Mutations in an antibody Fv designed against acylphosphatase

The target is acylphosphatase from Rhodospirillales.

Target sequence: MTVLERTTYRVRVTGRVQGVCFRDWTKNQACRLQISGWVRNRRDGSVEALISGSPEKIQEMLNVFEVGPSAANVTSIRLKSCGPPLDRGFKQLVTA

Starting Fv, with the heavy (H:) and light (L:) chains each numbered sequentially: VH: QVQLQQSGPGLVKPSGTLSLTCAVSGADDEYLFGDSWVRQSPGRGLEWIGGILNGENTAYSPSLKSRVTMSVDQPKNQFSLHLTSVTAADTAVYYCARKTLGSEYWGQGTLVTVSS VL: DIQLTQSPSSLSVSVGDRVTITCRASQAINDFLAWYQQKPGKAPKLLLYAVDLLASGVPSRFSGSGSGTDFTLTISSLQPEDFATYYCQHYNYKSFFGGGTKVEIK

Predicted starting complex, target first:
């Protein structure tokens, strides 16, 4: 009913997280949870995401990141608070 | 290694405020973590009181929401529980906990008795 | 609010028995379900999270399964140190615990 505050994090996920459909899986989870932002591979082997949504949906997103897609092995997750994205959608970005 | 040390008074008068603090040592605060308070009254099971995601985002048990607040002192790596307007029904062992990836660390527990 | 109902509330078993404990949610939940072990006078200890993932240092005789409303903790061959009370928990933005299952010596 009311417009809830949005929580936004820059997220870095490490482990066996590239080459396992992690970015596509992330986009699917973000769409299901109405989360805005983006995901990309990093050259150091990690996956980086920006996730913005309601506090409840962000908590759920982080809970699914702890597991990852079935082929992944997530070993750490780091967060940094940041400002929200300009766009409402969720995108896959090029490797950086 | 992560260790949680609880402090605060074990006796609180009715209508007063229960206040407890959990000091965390050995933690890397760059990692995802969730801090929480849980209580267990005599002869009852575990009851989640509330939680704090990454030192920032709080959520509270619906049954306690009107009387509970939590706070973080980031320089001291501490988080605290405040429960107002206590009655005998709030007598319980109170635990703090920190969840990380695949691990969870608990304080030693504090029995808080609400009595005249 | 989500209510978690554990069954049985207690059971008497012998060392070496297979133990099965169930947790039923009042409505379908996602896979954010954990299991805890608690011994008298001690803080709870996390056993499993995400239905079936073992927490660090937990022996493989503990396993979890389930989805939707019905979840199960199994101890494949009970050891003397496994006599304890077990709790399920649904964790998300808010958390809820089950009422507990006491596993005691026959």
């Amino acid at each position: 009913m009311t417009v809830l505050e949005r929580t936004t994090y820059r997220v870095r996920v490490t482990g066996r997280v590239q080459g396992v459909c992690f970015r596509d899986w992330t986009k699917n989870q973000a769409c299901r949870l109405q989360i805005s932002g983006w995901v990309r591979n990093r050259r150091d082997g990690s996956v980086e995401a920006l996730i913005s949504g309601s506090p409840e949906k962000i908590q759920e997103m982080l809970n699914v990141f702890e597991v990852g897609p079935s082929a992944a092995n997530v070993t750490s997750i780091r967060l940094k608070s940041c400002g929200p994205p300009l766009d409402r959608g969720f995108k896959q970005l090029v490797t950086a | 290694q992560v260790q949680l040390q609880q402090s605060g008074p074990g006796l609180v008068k009715p209508s007063g405020t229960l206040s407890l603090t959990c000091a965390v040592s050995g933690a890397d605060d760059e990692y995802l973590f969730g801090d929480s308070w849980v209580r267990q009254s005599p002869g009852r099971g575990l009851e989640w009181i509330g939680g704090i995601l990454n030192g920032e985002n709080t959520a509270y048990s619906p049954s306690l929401k009107s009387r509970v607040t939590m706070s973080v002192d980031q320089p001291k790596n501490q988080f605290s529980l405040h429960l107002t307007s206590v009655t005998a029904a709030d007598t319980a062992v109170y635990y703090c906990a920190r969840k990380t990836l695949g691990s969870e660390y608990w304080g030693q527990g504090t029995l808080v008795t609400v009595s005249s | 609010d989500i209510q978690l109902t554990q069954s049985p509330s207690s059971l008497s078993v012998s060392v070496g028995d297979r133990v099965t404990i169930t947790c039923r949610a009042s409505q379908a939940i996602n896979d954010f379900l954990a299991w805890y072990q608690q011994k008298p006078g001690k803080a709870p200890k996390l056993l499993l999270y995400a239905v079936d993932l073992l927490a660090s240092g937990v022996p493989s005789r503990f396993s979890g399964s389930g989805s939707g409303t019905d979840f199960t903790l199994t101890i494949s061959s009970l050891q003397p140190e496994d006599f304890a009370t077990y709790y399920c928990q649904h964790y998300n933005y808010k958390s809820f615990f089950g009422g507990g299952t006491k596993v005691e010596i026959k």

All structures here are predicted, and each statement about binding is computed from them rather than measured.

The first step is H:Y31L. H:Tyr31, in CDR-H1, lies against Ser76 and Arg78 on a target strand and hydrogen bonds to Arg78. The variant is predicted to bind the target far worse, and the starting design remains the running best. The modelled complex is too uncertain to assign contacts. Leucine lacks the ring and hydroxyl of tyrosine, but whether their loss is the cause cannot be established.

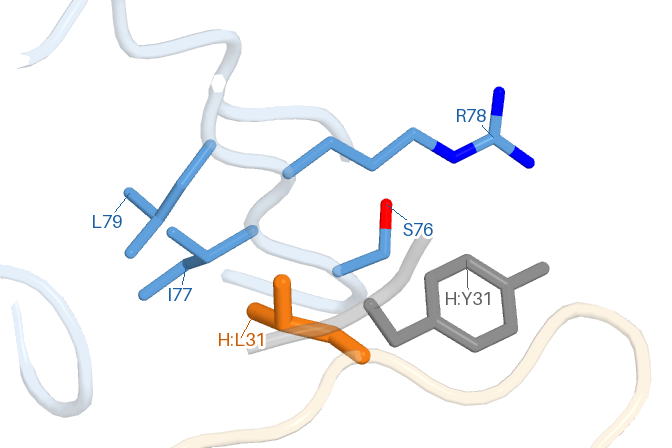
H:Y31L laid onto the earlier design's pose near target Ser76, Ile77, Arg78 and Leu79, with the old side chain gray, the new one orange and target residues blue. Each close-up shows one of several predicted models, with close polar atoms joined by dashes; a bond that most other predictions lack is treated as absent in the text.

The next step combines H:T100E in CDR-H3 with L:K94Y in CDR-L3. Neither original residue has a stable contact with the target. With both mutations, binding is likely to be better, and the pair is carried forward. H:Glu100 stays clear of the target, L:Tyr94 grazes target Glu56, and H:Glu30 gains a main-chain hydrogen bond with target Leu79. That bond may secure CDR-H1 along the strand, but neither mutation can be credited separately.

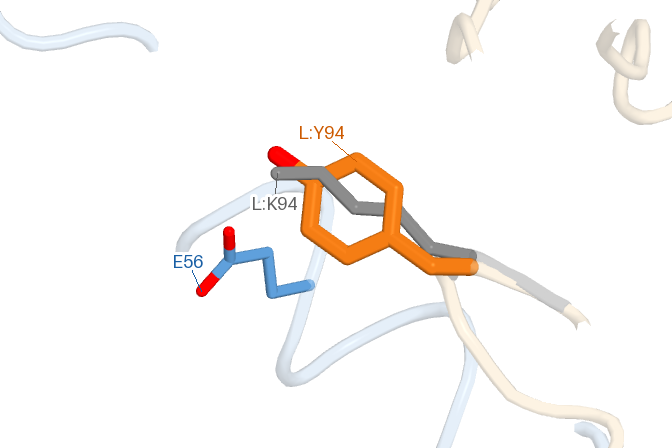
L:K94Y with target Glu56.

L:L53R alters a CDR-L2 leucine that only brushes Val67 on a target helix. Predicted affinity improves over the running best, and the mutation is kept. L:Arg53 now rests against Val67. Its long, flexible side chain probably supplies nonpolar contact that leucine cannot quite reach, and its positive charge may suit the acidic surface around target Glu66, although no salt bridge appears.

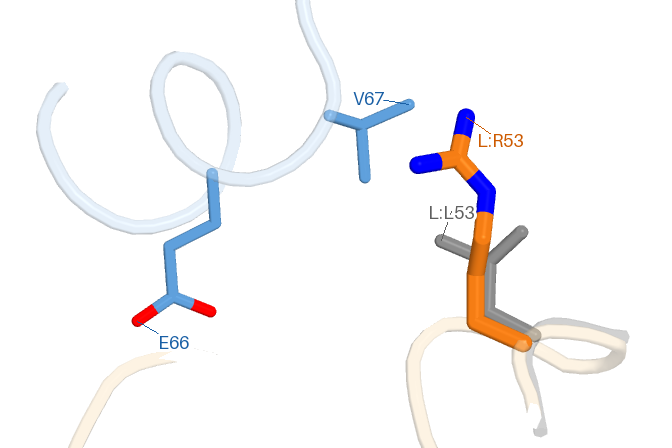
L:L53R with target Glu66 and Val67.

The binder is next changed by L:F32L, removing a CDR-L1 ring that covers target Glu60, Asn63 and Val64. No net effect on binding is predicted, and the running best stands. Leucine retains only Asn63, and H:Glu30 loses contact with target Arg78. However, L:Asn92 now meets target Glu60 and hydrogen bonds to its backbone, while H:Leu32 reaches target Glu66. These gains may offset the smaller side chain.

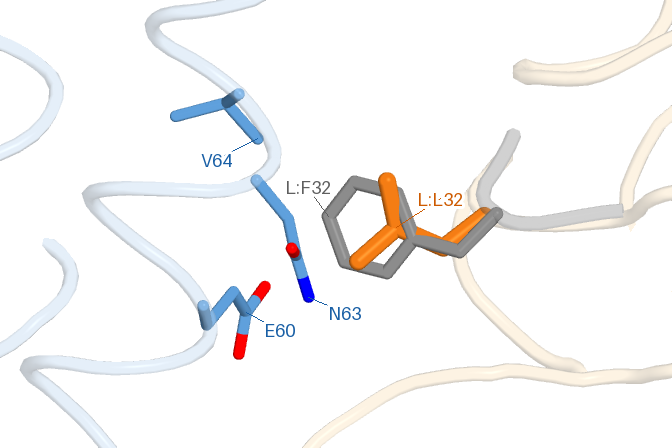
L:F32L with target Glu60, Asn63 and Val64.

L:N30P replaces a CDR-L1 asparagine that hydrogen bonds to target Glu60. Bearing this substitution, the binder is expected to bind with about unchanged strength, and asparagine stays. Proline cannot donate a hydrogen bond and makes only slight contact with Glu60. The original bond probably contributes little, as is common for polar groups that water can satisfy equally well.

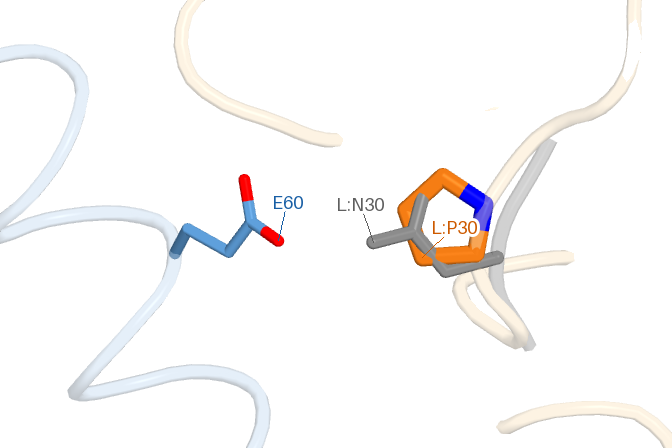
L:N30P with target Glu60.

H:Y31V returns to the CDR-H1 tyrosine, which in the running best contacts target Ser76 and Arg78 without its earlier hydrogen bond. The resulting binder is modelled as about as tight as the running best and is not adopted. Valine lightly touches target Ile77, Arg78 and Leu79. H:Glu30 loses contact with Arg78, but H:Asp28 forms a salt bridge to it and H:Leu32 gains contact with Leu79. The ring is thus apparently dispensable here. Valine's preference for extended backbone might explain the contrast with leucine, though the two were tested in different backgrounds.

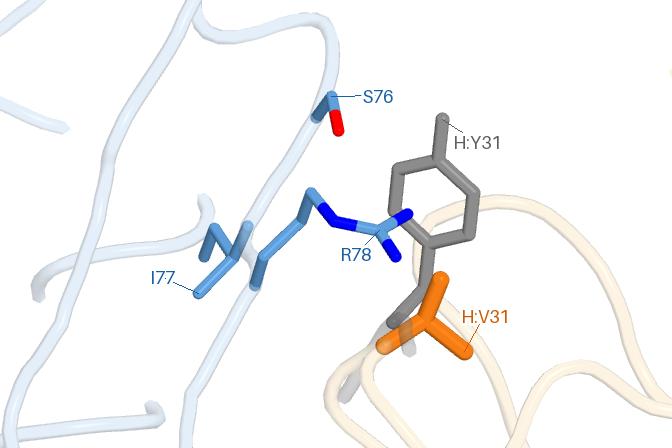
H:Y31V with target Ser76, Ile77 and Arg78.

L:R53V shortens the arginine that rests against target Val67. This variant probably binds the target worse, so arginine is retained. Valine makes no lasting contact with the target, consistent with a position that needs reach more than hydrophobicity alone.

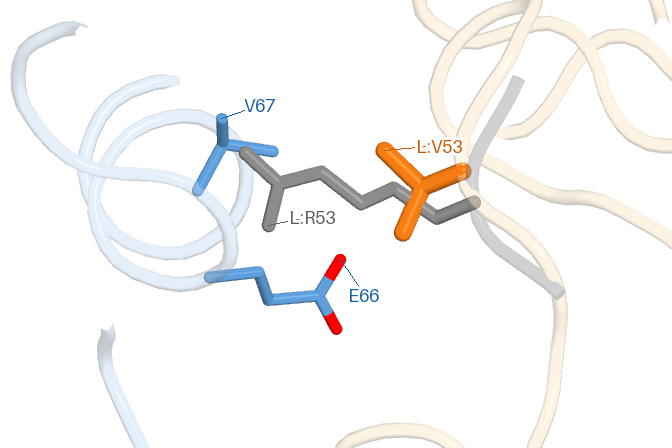
L:R53V with target Glu66 and Val67.

H:K99G removes the CDR-H3 lysine that forms a salt bridge with target Glu66. If it is made, binding is likely to be far poorer, and it is discarded. Glycine contacts nothing on the target and the pose shifts. L:Tyr91 and L:Asn92 both lose target Asn63, and H:Glu30 loses target Arg78. The salt bridge appears to hold the Fv in register on the helix, although glycine may also loosen the loop.

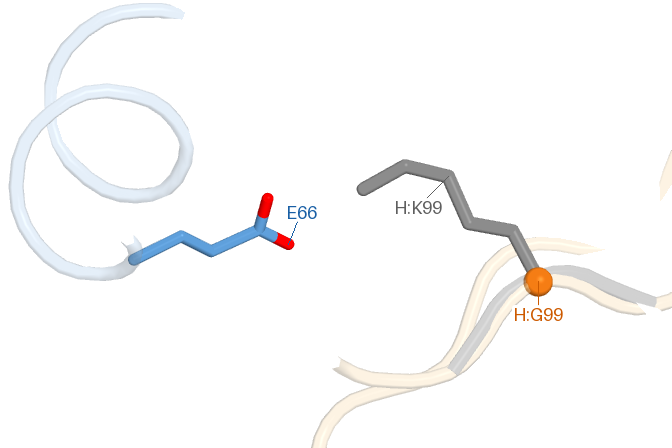
H:K99G with target Glu66.

H:L101K changes a CDR-H3 leucine nestled among target Glu66, Val74, Thr75 and Ser76. Predicted affinity is diminished relative to the running best, which stands. Lysine finds no stable contact despite the nearby glutamate, and H:Glu56 loses a hydrogen bond to target Tyr9. This site between helix and strand seems to prefer a nonpolar side chain to a charged one that is costly to strip of water.

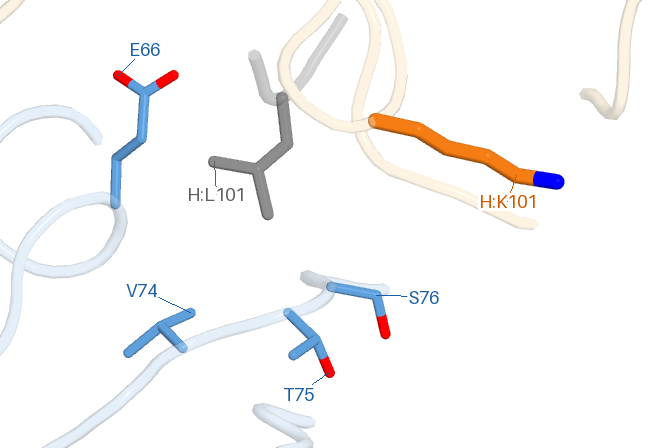
H:L101K with target Glu66, Val74, Thr75 and Ser76.

The following step introduces H:N54E in CDR-H2, where asparagine sits against target Leu79. A large impairment of binding is predicted, and the mutation is dropped. H:Glu54 instead contacts target Tyr9, with a hydrogen bond involving backbone, and the pose moves. H:Leu32 loses target Leu62 and Ile77, including its main-chain hydrogen bond to Ile77. A longer, charged residue may fit poorly beside Leu79, and its new contacts apparently cannot make up for dislodging CDR-H1.

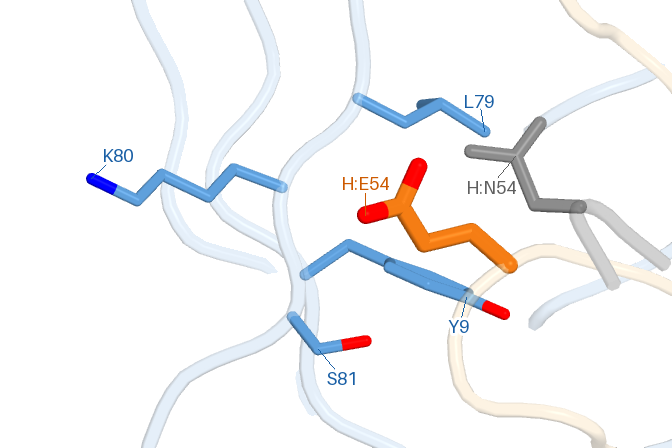
H:N54E with target Tyr9, Leu79, Lys80 and Ser81.

L:R53Y places an aromatic ring where arginine meets target Val67. With this substitution, the binder is expected to bind much less strongly, and the running best is unchanged. Tyrosine still contacts Val67, but the heavy chain's contacts rearrange. H:Phe33 gains target Glu66, and H:Asn54 gains target Tyr9 and a hydrogen bond to Ser81. Meanwhile H:Tyr31 loses target Ser76, and H:Leu32 loses target Leu62 and its main-chain bond to Ile77. Reaching Val67 is evidently not enough, and arginine's flexibility or charge may also matter.

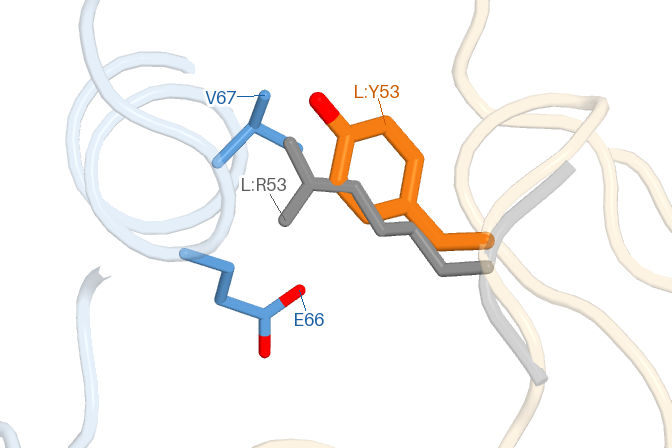
L:R53Y with target Glu66 and Val67.

H:G34I adds a side chain at a CDR-H1 glycine with no stable target contact. The result is predicted to be a tighter binder and becomes the running best. Isoleucine just reaches target Gln59, H:Leu32 gains target Glu66, and H:Glu30 loses its contact with target Arg78. So little direct contact hardly explains the gain. The branched side chain may fill space or restrain the loop that presents H:Leu32.

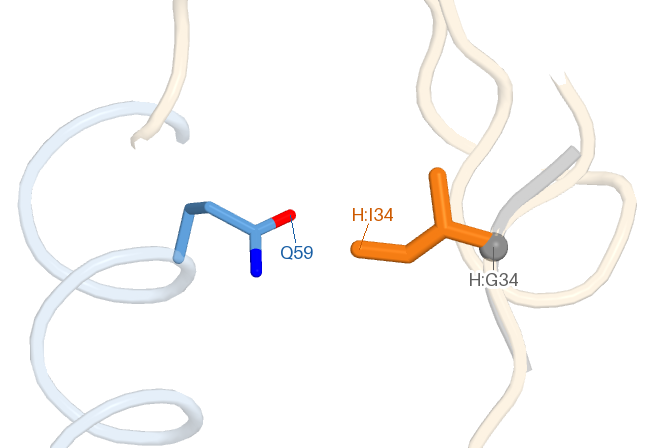
H:G34I with target Gln59.

H:N57M replaces a CDR-H2 asparagine that contacts target Thr7 and hydrogen bonds to target Tyr9. The variant probably binds about equally well and is not kept. Methionine gives up the hydrogen bond, retains Thr7 and extends to target Pro55 and Gln59. The broader packing seems to balance the lost polar contact.

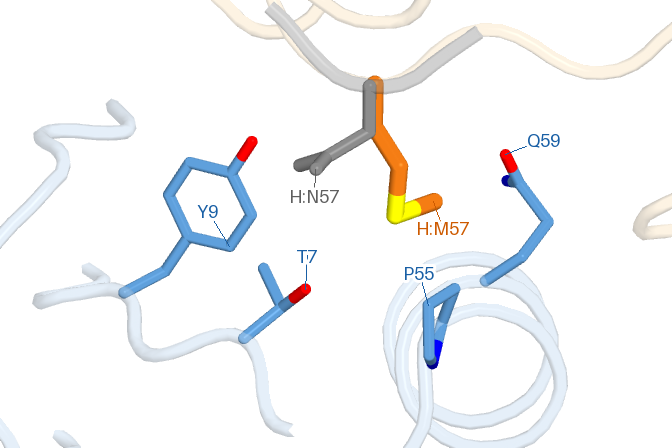
H:N57M with target Thr7, Tyr9, Pro55 and Gln59.

H:E56D shortens the neighboring glutamate, which also hydrogen bonds to target Tyr9. Binding is likely to be comparable, and glutamate stays. Aspartate makes a hydrogen bond to the same tyrosine, suggesting that side-chain length is not critical here.

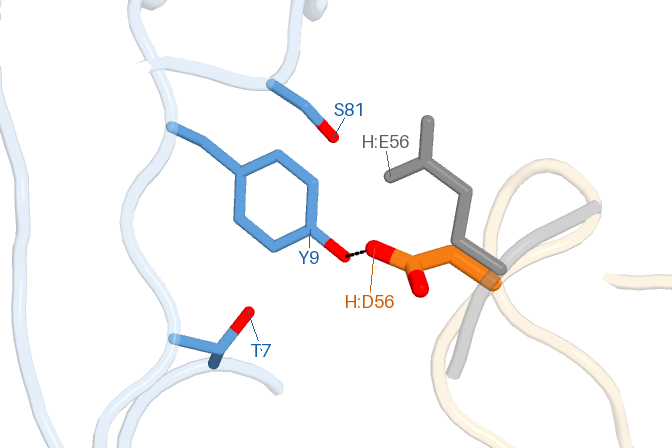
H:E56D with target Thr7, Tyr9 and Ser81.

H:E56R reverses the charge of that same partner of target Tyr9. Predicted affinity is about level with the running best, which is retained. Arginine leaves Tyr9 to lie against target Ser81 and hydrogen bond to it. Both signs of charge are accommodated, probably because either neutral hydroxyl offers an adequate partner.

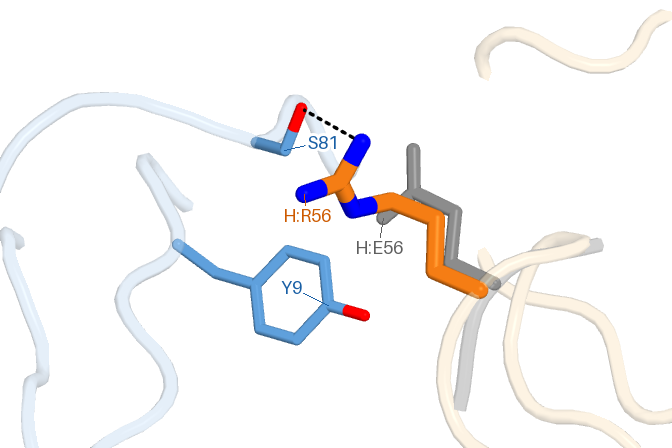
H:E56R with target Tyr9 and Ser81.

The binder is then changed by L:N92A, which removes a CDR-L3 hydrogen bond to target Asn63. The model indicates no net effect on binding, and the mutation is not carried forward. Alanine skims target Gln59 and Asn63, while L:Tyr91 gains a hydrogen bond to Asn63 involving backbone, which may stand in for the lost one.

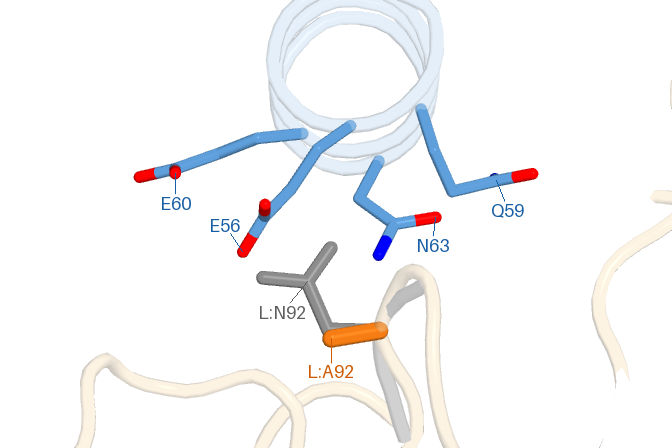
L:N92A with target Glu56, Gln59, Glu60 and Asn63.

The best design overall carries H:G34I, H:T100E, L:L53R and L:K94Y. It is predicted to bind far better than the starting design, and its interface is modelled with confidence.

Final sequence: VH: QVQLQQSGPGLVKPSGTLSLTCAVSGADDEYLFIDSWVRQSPGRGLEWIGGILNGENTAYSPSLKSRVTMSVDQPKNQFSLHLTSVTAADTAVYYCARKELGSEYWGQGTLVTVSS VL: DIQLTQSPSSLSVSVGDRVTITCRASQAINDFLAWYQQKPGKAPKLLLYAVDRLASGVPSRFSGSGSGTDFTLTISSLQPEDFATYYCQHYNYYSFFGGGTKVEIK

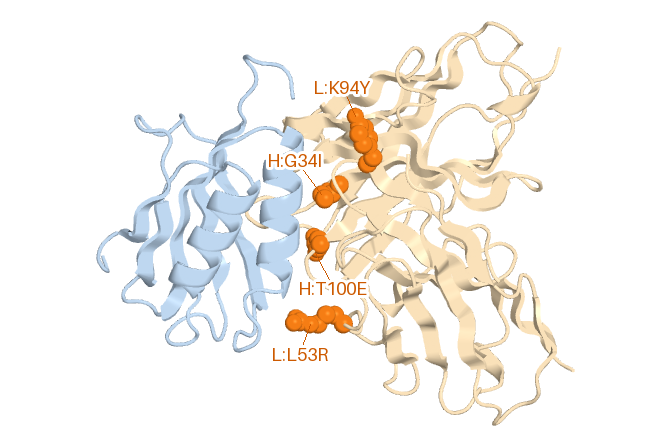
The whole final complex, with the target pale blue, the binder pale orange and the side chains that differ from the start as orange spheres.

The predictions favor a binder that holds the target's strand and helix together. On the strand, H:Glu30 and H:Leu32 make main-chain hydrogen bonds to Leu79 and Ile77, with the H:Leu32 side chain reaching Leu62 and Glu66. They favor a positive H:Lys99 opposite target Glu66, a nonpolar H:Leu101 beside target Val74 to Ser76, a small neutral H:Asn54 at target Leu79, a long, flexible L:Arg53 at target Val67, and isoleucine over glycine at H:34. H:Glu100 and L:Tyr94 are supported only as a pair. L:Tyr91 and L:Tyr93 add aromatic contact with the helix but were not varied.

H:56, H:57, L:30, L:32 and L:92 tolerate the alternatives tried, and H:31 accepts valine. The predictions argue against leucine at H:31, glycine at H:99, lysine at H:101, glutamate at H:54, and valine or tyrosine at L:53, and against new contacts that come at the cost of pulling H:Leu32 off the target strand.